# Mutations in a nanobody against the Holliday junction resolvase RuvX

The starting design is a 113-residue nanobody modelled against a helix and adjoining loop of RuvX from Gammaproteobacteria. All structures and binding effects described here come from computation, not measurement.

Target sequence: MNKAQVVICFDYGTSKIGVCVGETVTGSANLLDVIDNDRFLADSLKIIFLEWRPDLCIVGEPESPSEDFKKGKKSFVNLIKTEFNLPIEYADETLSSQTVPKETSKHLLDSYSAKIIFEGWFNKK

Starting design: QVQLQESGGGLVQAGGSLRLSCAASGNILSSNGVGWYRQAPGKEREFVAAISRRGDTVYADSVKGRFTISRDNAKNTVYLQMNSLKPEDTAVYYCASKFHKYWGQGTQVTVSS

Numbering is sequential along each chain, without an antibody scheme. In the binder's CDR3, Phe99 lies against target Asp33, Ile35, Ser44, Ile47 and Ile48, while His100 hydrogen-bonds to target Ser44 and Lys101 to the backbone of target Val34. CDR2 covers target Leu50 and Glu51 near the helix end. Framework residues Tyr37, Phe47 and Trp103 together cover target Phe40 and Asp43. Each design is made from, and compared with, the best so far, called the baseline.

1. With F99H, the modelled complex seems far more loosely bound. Phe99 rests on a patch containing target Ile35, Ile47 and Ile48, whereas the histidine variant cannot be placed reliably. A smaller, more polar ring probably suits this patch poorly in the starting arrangement.

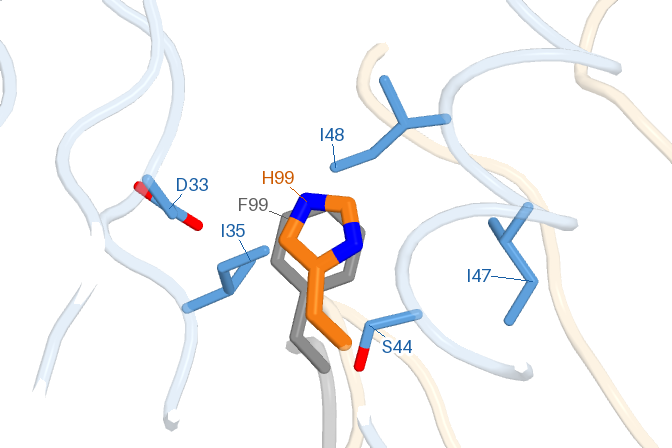
F99H is shown with the old side chain in gray, the new in orange, and target Asp33, Ile35, Ser44, Ile47 and Ile48 in blue. The close-ups each come from a single predicted structure, whose polar contacts are dashed; a bond that most other predictions lack is treated as absent in the text.

2. In a word, the prediction for F99V is worse, and by a wide margin. Again no dependable binding position emerges. Valine is hydrophobic but short, suggesting that the target's isoleucines call for reach and surface area as well as nonpolar character.

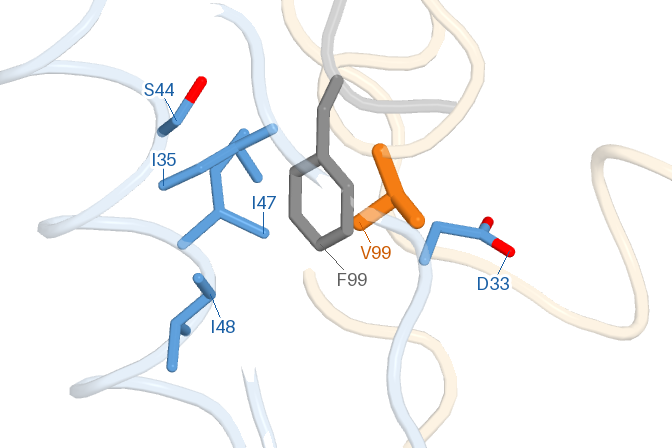
F99V is overlaid on the earlier pose, beside target Ile35, Ile47 and Ile48.

3. The K101R variant is predicted to bind far more tightly than the baseline. Arginine keeps the hydrogen bond to the target Val34 backbone and adds a salt bridge to target Asp36, which plausibly outweighs the nearby positive charge of target Lys16. Binder Asn32 also gains contacts with target Leu32 and Asp33, while some helix contacts lapse. K101R is carried forward.

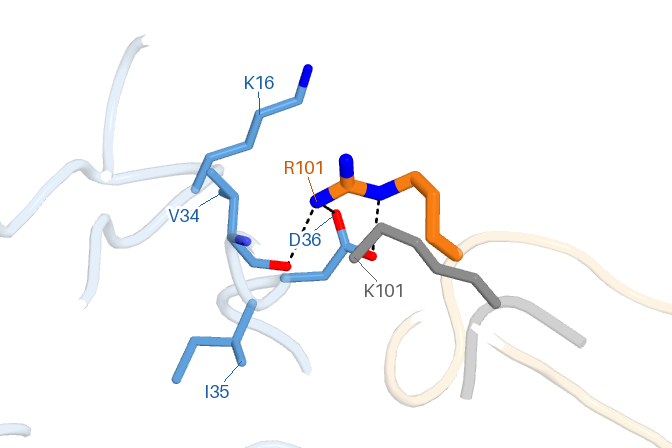
K101R is shown with target Lys16, Val34, Ile35 and Asp36.

4. Were the binder to take on K98I+F99Y, the expected result would be improved binding. Lys98 contacts target His107 and forms a salt bridge with Asp33; Ile98 instead lies against target Ile47 and hydrogen-bonds through its backbone to Ser44. Tyr99 covers target Leu32 through Ile35 and Ile48, and pairs its backbone with that of Asp36. The pose shifts, and binder Asn32 loses its new contacts. Nonpolar packing and backbone pairing may both help, but neither mutation can be credited alone. Both join the baseline.

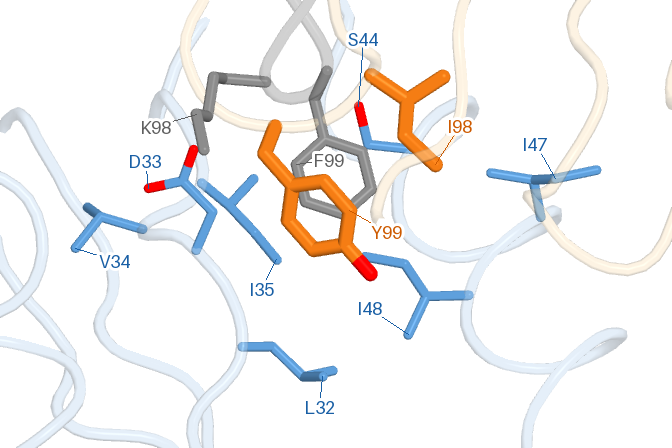
K98I+F99Y is shown with target Leu32 through Ile35, Ser44, Ile47 and Ile48.

5. Introduced into this binder, V58W has essentially no effect on predicted binding. In CDR2, Val58 touches target Lys46 and Ile47. Tryptophan keeps Lys46 but exchanges Ile47 for packing and a hydrogen bond with target Asp43, apparently an even trade. The baseline stays.

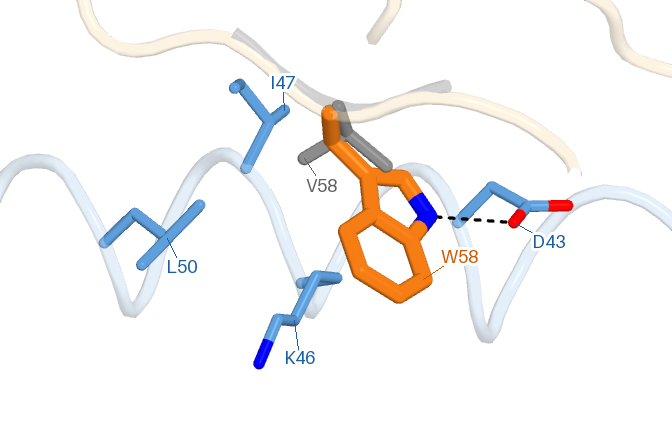
V58W is shown with target Asp43, Lys46, Ile47 and Leu50.

6. With T57M+R101I, the computed complex seems much more loosely bound. Arg101 now forms salt bridges with target Asp36 and Asp38, lies against Phe40 and hydrogen-bonds to Ser44; isoleucine only grazes Asp36. Binder Tyr99 also loses its backbone pairing. Thr57 is marginal to the interface and Met57 makes no lasting contact, so removing arginine from an acidic site is the likelier cause, though it is not isolated.

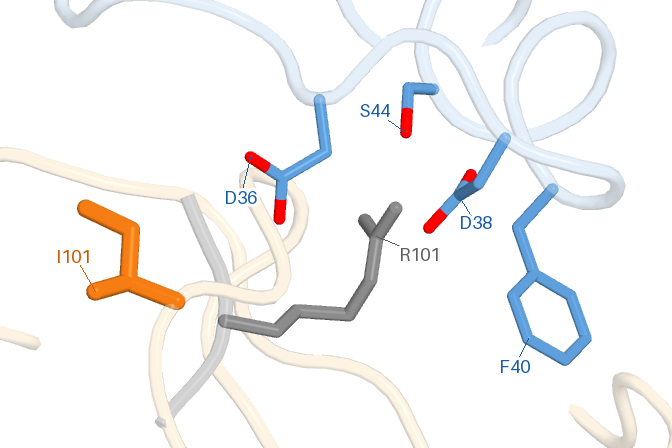
R101I is shown with target Asp36, Asp38, Phe40 and Ser44.

7. The predicted effect of V58L+H100N is, in a word, neutral. Leu58 reaches target Asp43 in place of Ile47. His100 hydrogen-bonds to target Asp36, whereas Asn100 bonds to the Val34 backbone. Binder Arg101 trades its salt bridge with target Asp36 for a bond to that residue's backbone. These polar exchanges may cancel, and neither mutation is kept.

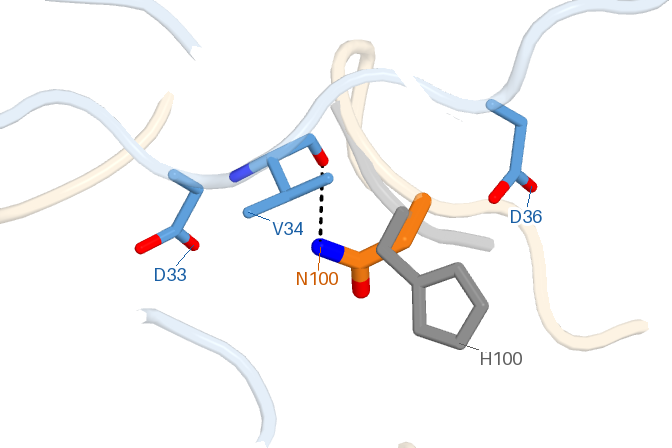
H100N is shown with target Asp33, Val34 and Asp36.

8. The I51L+S52K variant is computed to bind far less tightly than the baseline. In CDR2, Leu51 loses a faint contact with target Ile47, while Lys52 touches target Ile47 and Glu51 just as serine does. Other binder residues even gain contacts, so the contacts do not explain the loss. Position 52 may have little room for a long side chain.

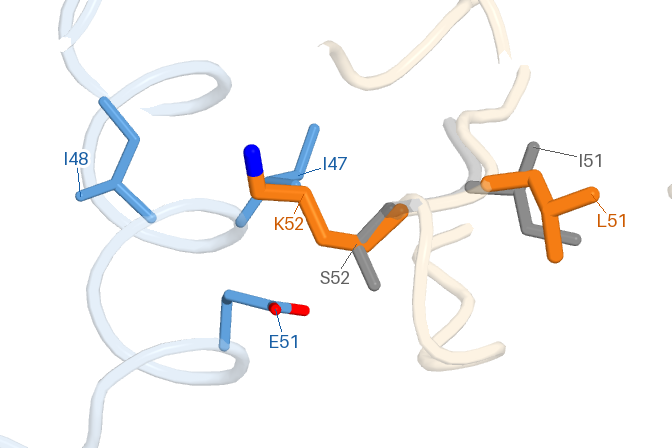
I51L+S52K is shown with target Ile47, Ile48 and Glu51.

9. Were the binder to adopt S52Y, the predicted result would be a large loss of binding. Tyrosine still meets target Ile47 and Glu51, but neighbouring binder Arg53 stops packing against target Glu51 and Trp52. Although binder His100 gains contacts elsewhere, this single mutation suggests that bulk at position 52 disturbs how CDR2 sits on the helix.

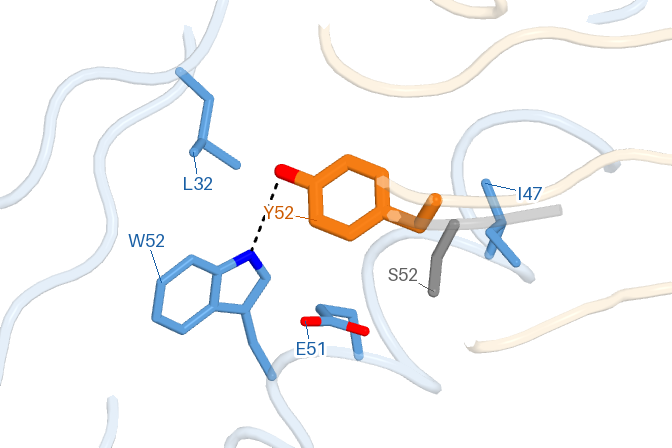
S52Y is shown with target Leu32, Ile47, Glu51 and Trp52.

10. In this binder, I51V+Y99H leaves predicted binding about the same. Val51, like isoleucine, only brushes target Ile47. His99 gives up packing with target Val34 and Ile35 but keeps Leu32, Asp33, Ile48 and the Asp36 backbone pairing, and adds a hydrogen bond to the Asp33 backbone. The contrast with design 1 suggests that the shifted pose accommodates a polar ring. The baseline is unchanged.

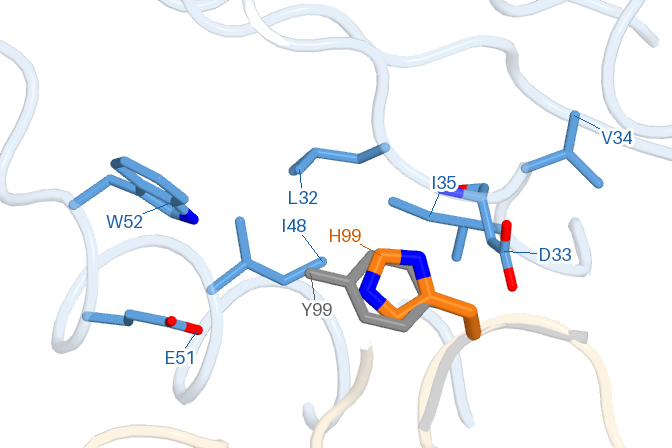
Y99H is shown with target Leu32 through Ile35, Ile48, Glu51 and Trp52.

11. With A50G+D56F, the modelled complex seems about as tightly bound. Binder position 50 stays at the fringe of target Ile47. Phe56 keeps the contact that aspartate makes with target Leu50 and extends to Glu51. Nearby CDR2 residues gain hydrogen bonds but lose packing, which may offset the added surface. Neither mutation is retained.

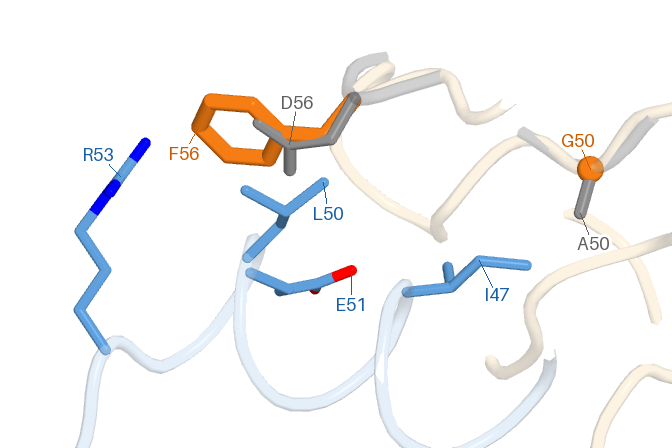
A50G+D56F is shown with target Ile47, Leu50, Glu51 and Arg53.

12. One word sums up the prediction for R53W: neutral. Binder Arg53 forms a salt bridge with target Glu51 and lies against Trp52, while tryptophan scarcely reaches Glu51. That ion pair therefore seems to contribute little, as is common where water competes for surface charges. Arginine stays.

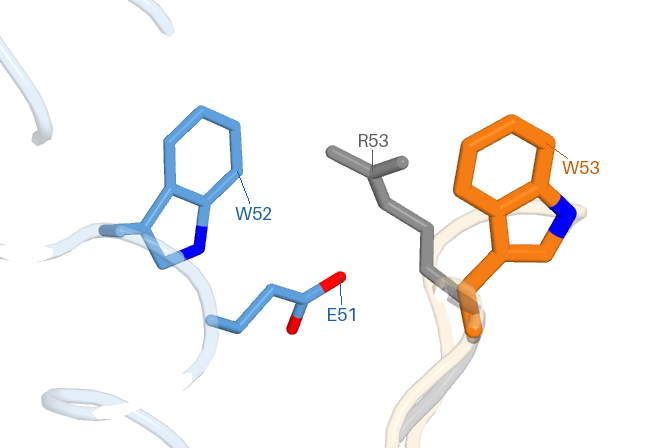
R53W is shown with target Glu51 and Trp52.

13. The R53T+T57N variant is expected to bind about as tightly as the baseline, which stands. Thr53 replaces the arginine's packing and salt bridge with a hydrogen bond to target Glu51, and Asn57 remains at the edge of target Ile47 and Leu50. A positive charge at binder position 53 again appears dispensable.

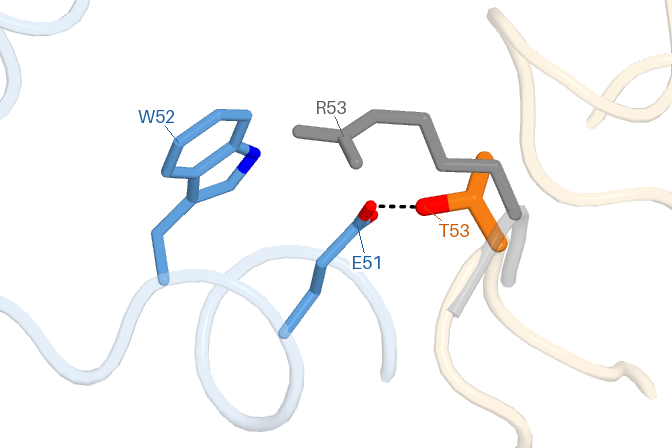
R53T is shown with target Glu51 and Trp52.

14. Were the binder to take on T57S, no real change in binding would be predicted. Threonine and serine both merely skim target Ile47 and Leu50, so the deleted methyl group probably buries little surface. The mutation is not kept.

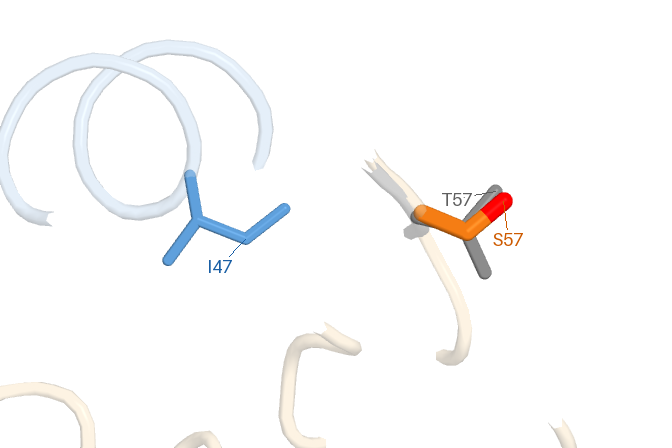
T57S is shown with target Ile47.

15. When introduced, D56V+Y99R impairs predicted binding. Val56 keeps target Leu50 and adds Glu51, much as Phe56 does. Arg99 retains the backbone pairing with target Asp36 but loses packing against Val34 and Ile35. The tolerated His99 has the same contacts, so these alone do not explain the loss. A flexible, charged chain may fit poorly beside target Leu32 and Ile48, although neither mutation is tested separately.

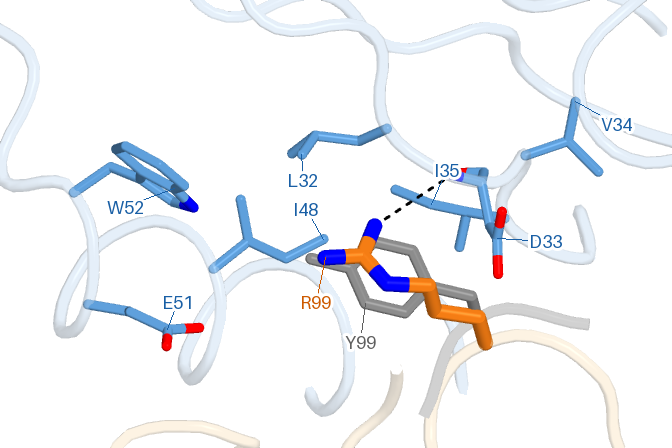
Y99R is shown with target Leu32 through Ile35, Ile48, Glu51 and Trp52.

16. With Y99K, the predicted complex seems far more loosely bound. Tyrosine's close packing and backbone pairing give way to glancing contacts along target Leu32 through Asp36, and binder His100 no longer packs against Asp36. Lysine offers no flat face and its charge is costly to bury, which supports a preference for a ring here.

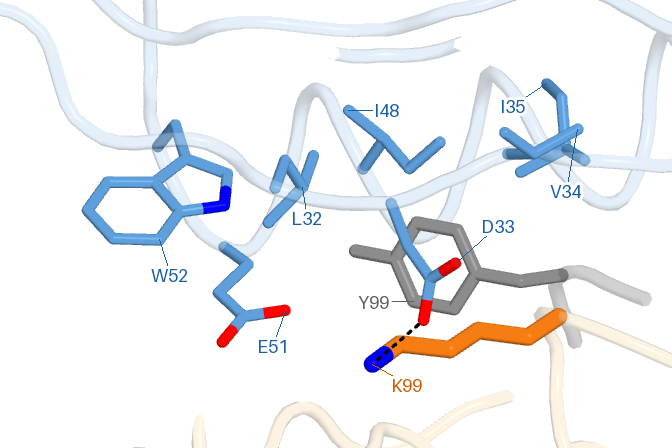
Y99K is shown with target Leu32 through Ile35, Ile48, Glu51 and Trp52.

17. In a word, R53K+V58L is computed to be neutral. Lys53 keeps the positive charge but loses the salt bridge, hardly reaching target Glu51. Leu58 holds target Lys46 and Ile47 and adds Asp43. Both positions again look permissive, and the baseline remains.

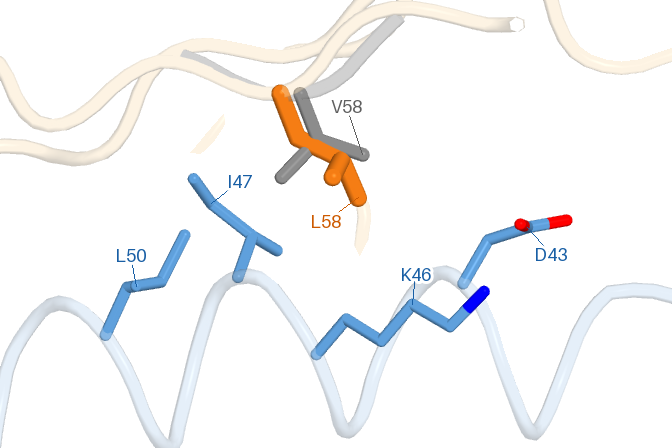
V58L is shown with target Asp43, Lys46, Ile47 and Leu50.

18. The R54P+Y99W variant is modelled to bind about as tightly as the baseline. Trp99 preserves the tyrosine's contacts and also reaches target Val19, consistent with a site that suits aromatic rings. In CDR2, Pro54 loses the arginine's hydrogen bond to the target Glu51 backbone but removes a like charge near target Arg53. These effects may balance, and neither mutation is carried forward.

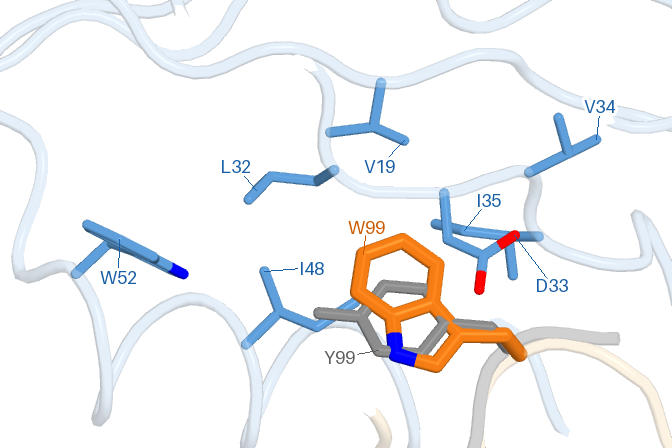
Y99W is shown with target Val19, Leu32 through Ile35, Ile48 and Trp52.

19. Were the binder to adopt I98L, the expected result would be a loss of binding. Leucine keeps both the backbone hydrogen bond to target Ser44 and the contact with Ile47, but binder Tyr99 loses its packing against target Val34. Isoleucine's branching close to the backbone may help hold CDR3 in shape.

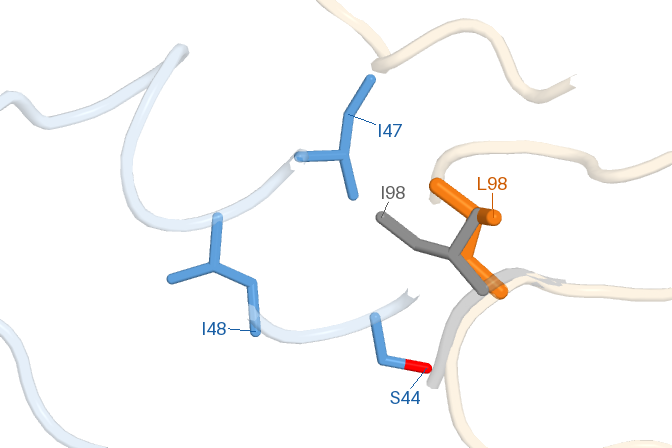
I98L is shown with target Ser44, Ile47 and Ile48.

The best design overall is design 4, which carries K98I+F99Y+R101I's alternative at position 101, arginine; in full, K98I+F99Y+K101R. It is predicted to bind far better than the starting design, with a confidently modelled interface.

Final design: QVQLQESGGGLVQAGGSLRLSCAASGNILSSNGVGWYRQAPGKEREFVAAISRRGDTVYADSVKGRFTISRDNAKNTVYLQMNSLKPEDTAVYYCASIYHRYWGQGTQVTVSS

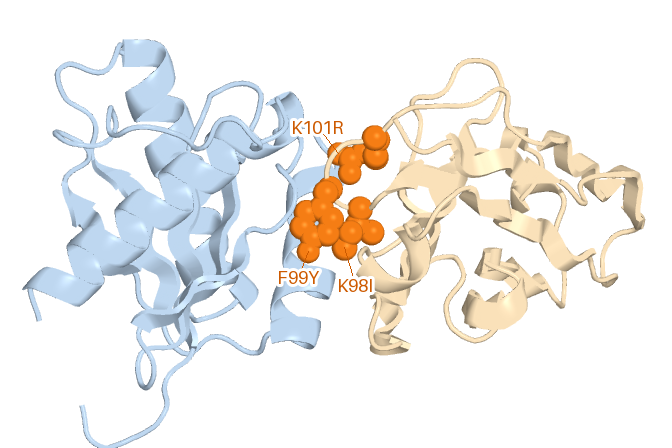
The final complex is shown with the target in pale blue, the binder in pale orange and the mutated side chains as orange spheres.

Against this target, the predictions favor an interface carried by CDR3. They favor arginine at binder position 101, facing target Asp36 and Asp38, over lysine and probably over isoleucine. At position 99 they favor an aromatic ring beside target Leu32 and Ile48, with its backbone paired to Asp36: tyrosine serves, and tryptophan or histidine appears acceptable in the final pose. At position 98, against target Ile47, isoleucine is preferred to leucine. In CDR2 they favor a small serine at position 52, while positions 53 and 58 accept varied side chains without gain. The changes to avoid, on these predictions, are bulk at binder position 52, a short aliphatic or positively charged side chain at 99, and loss of the arginine at 101.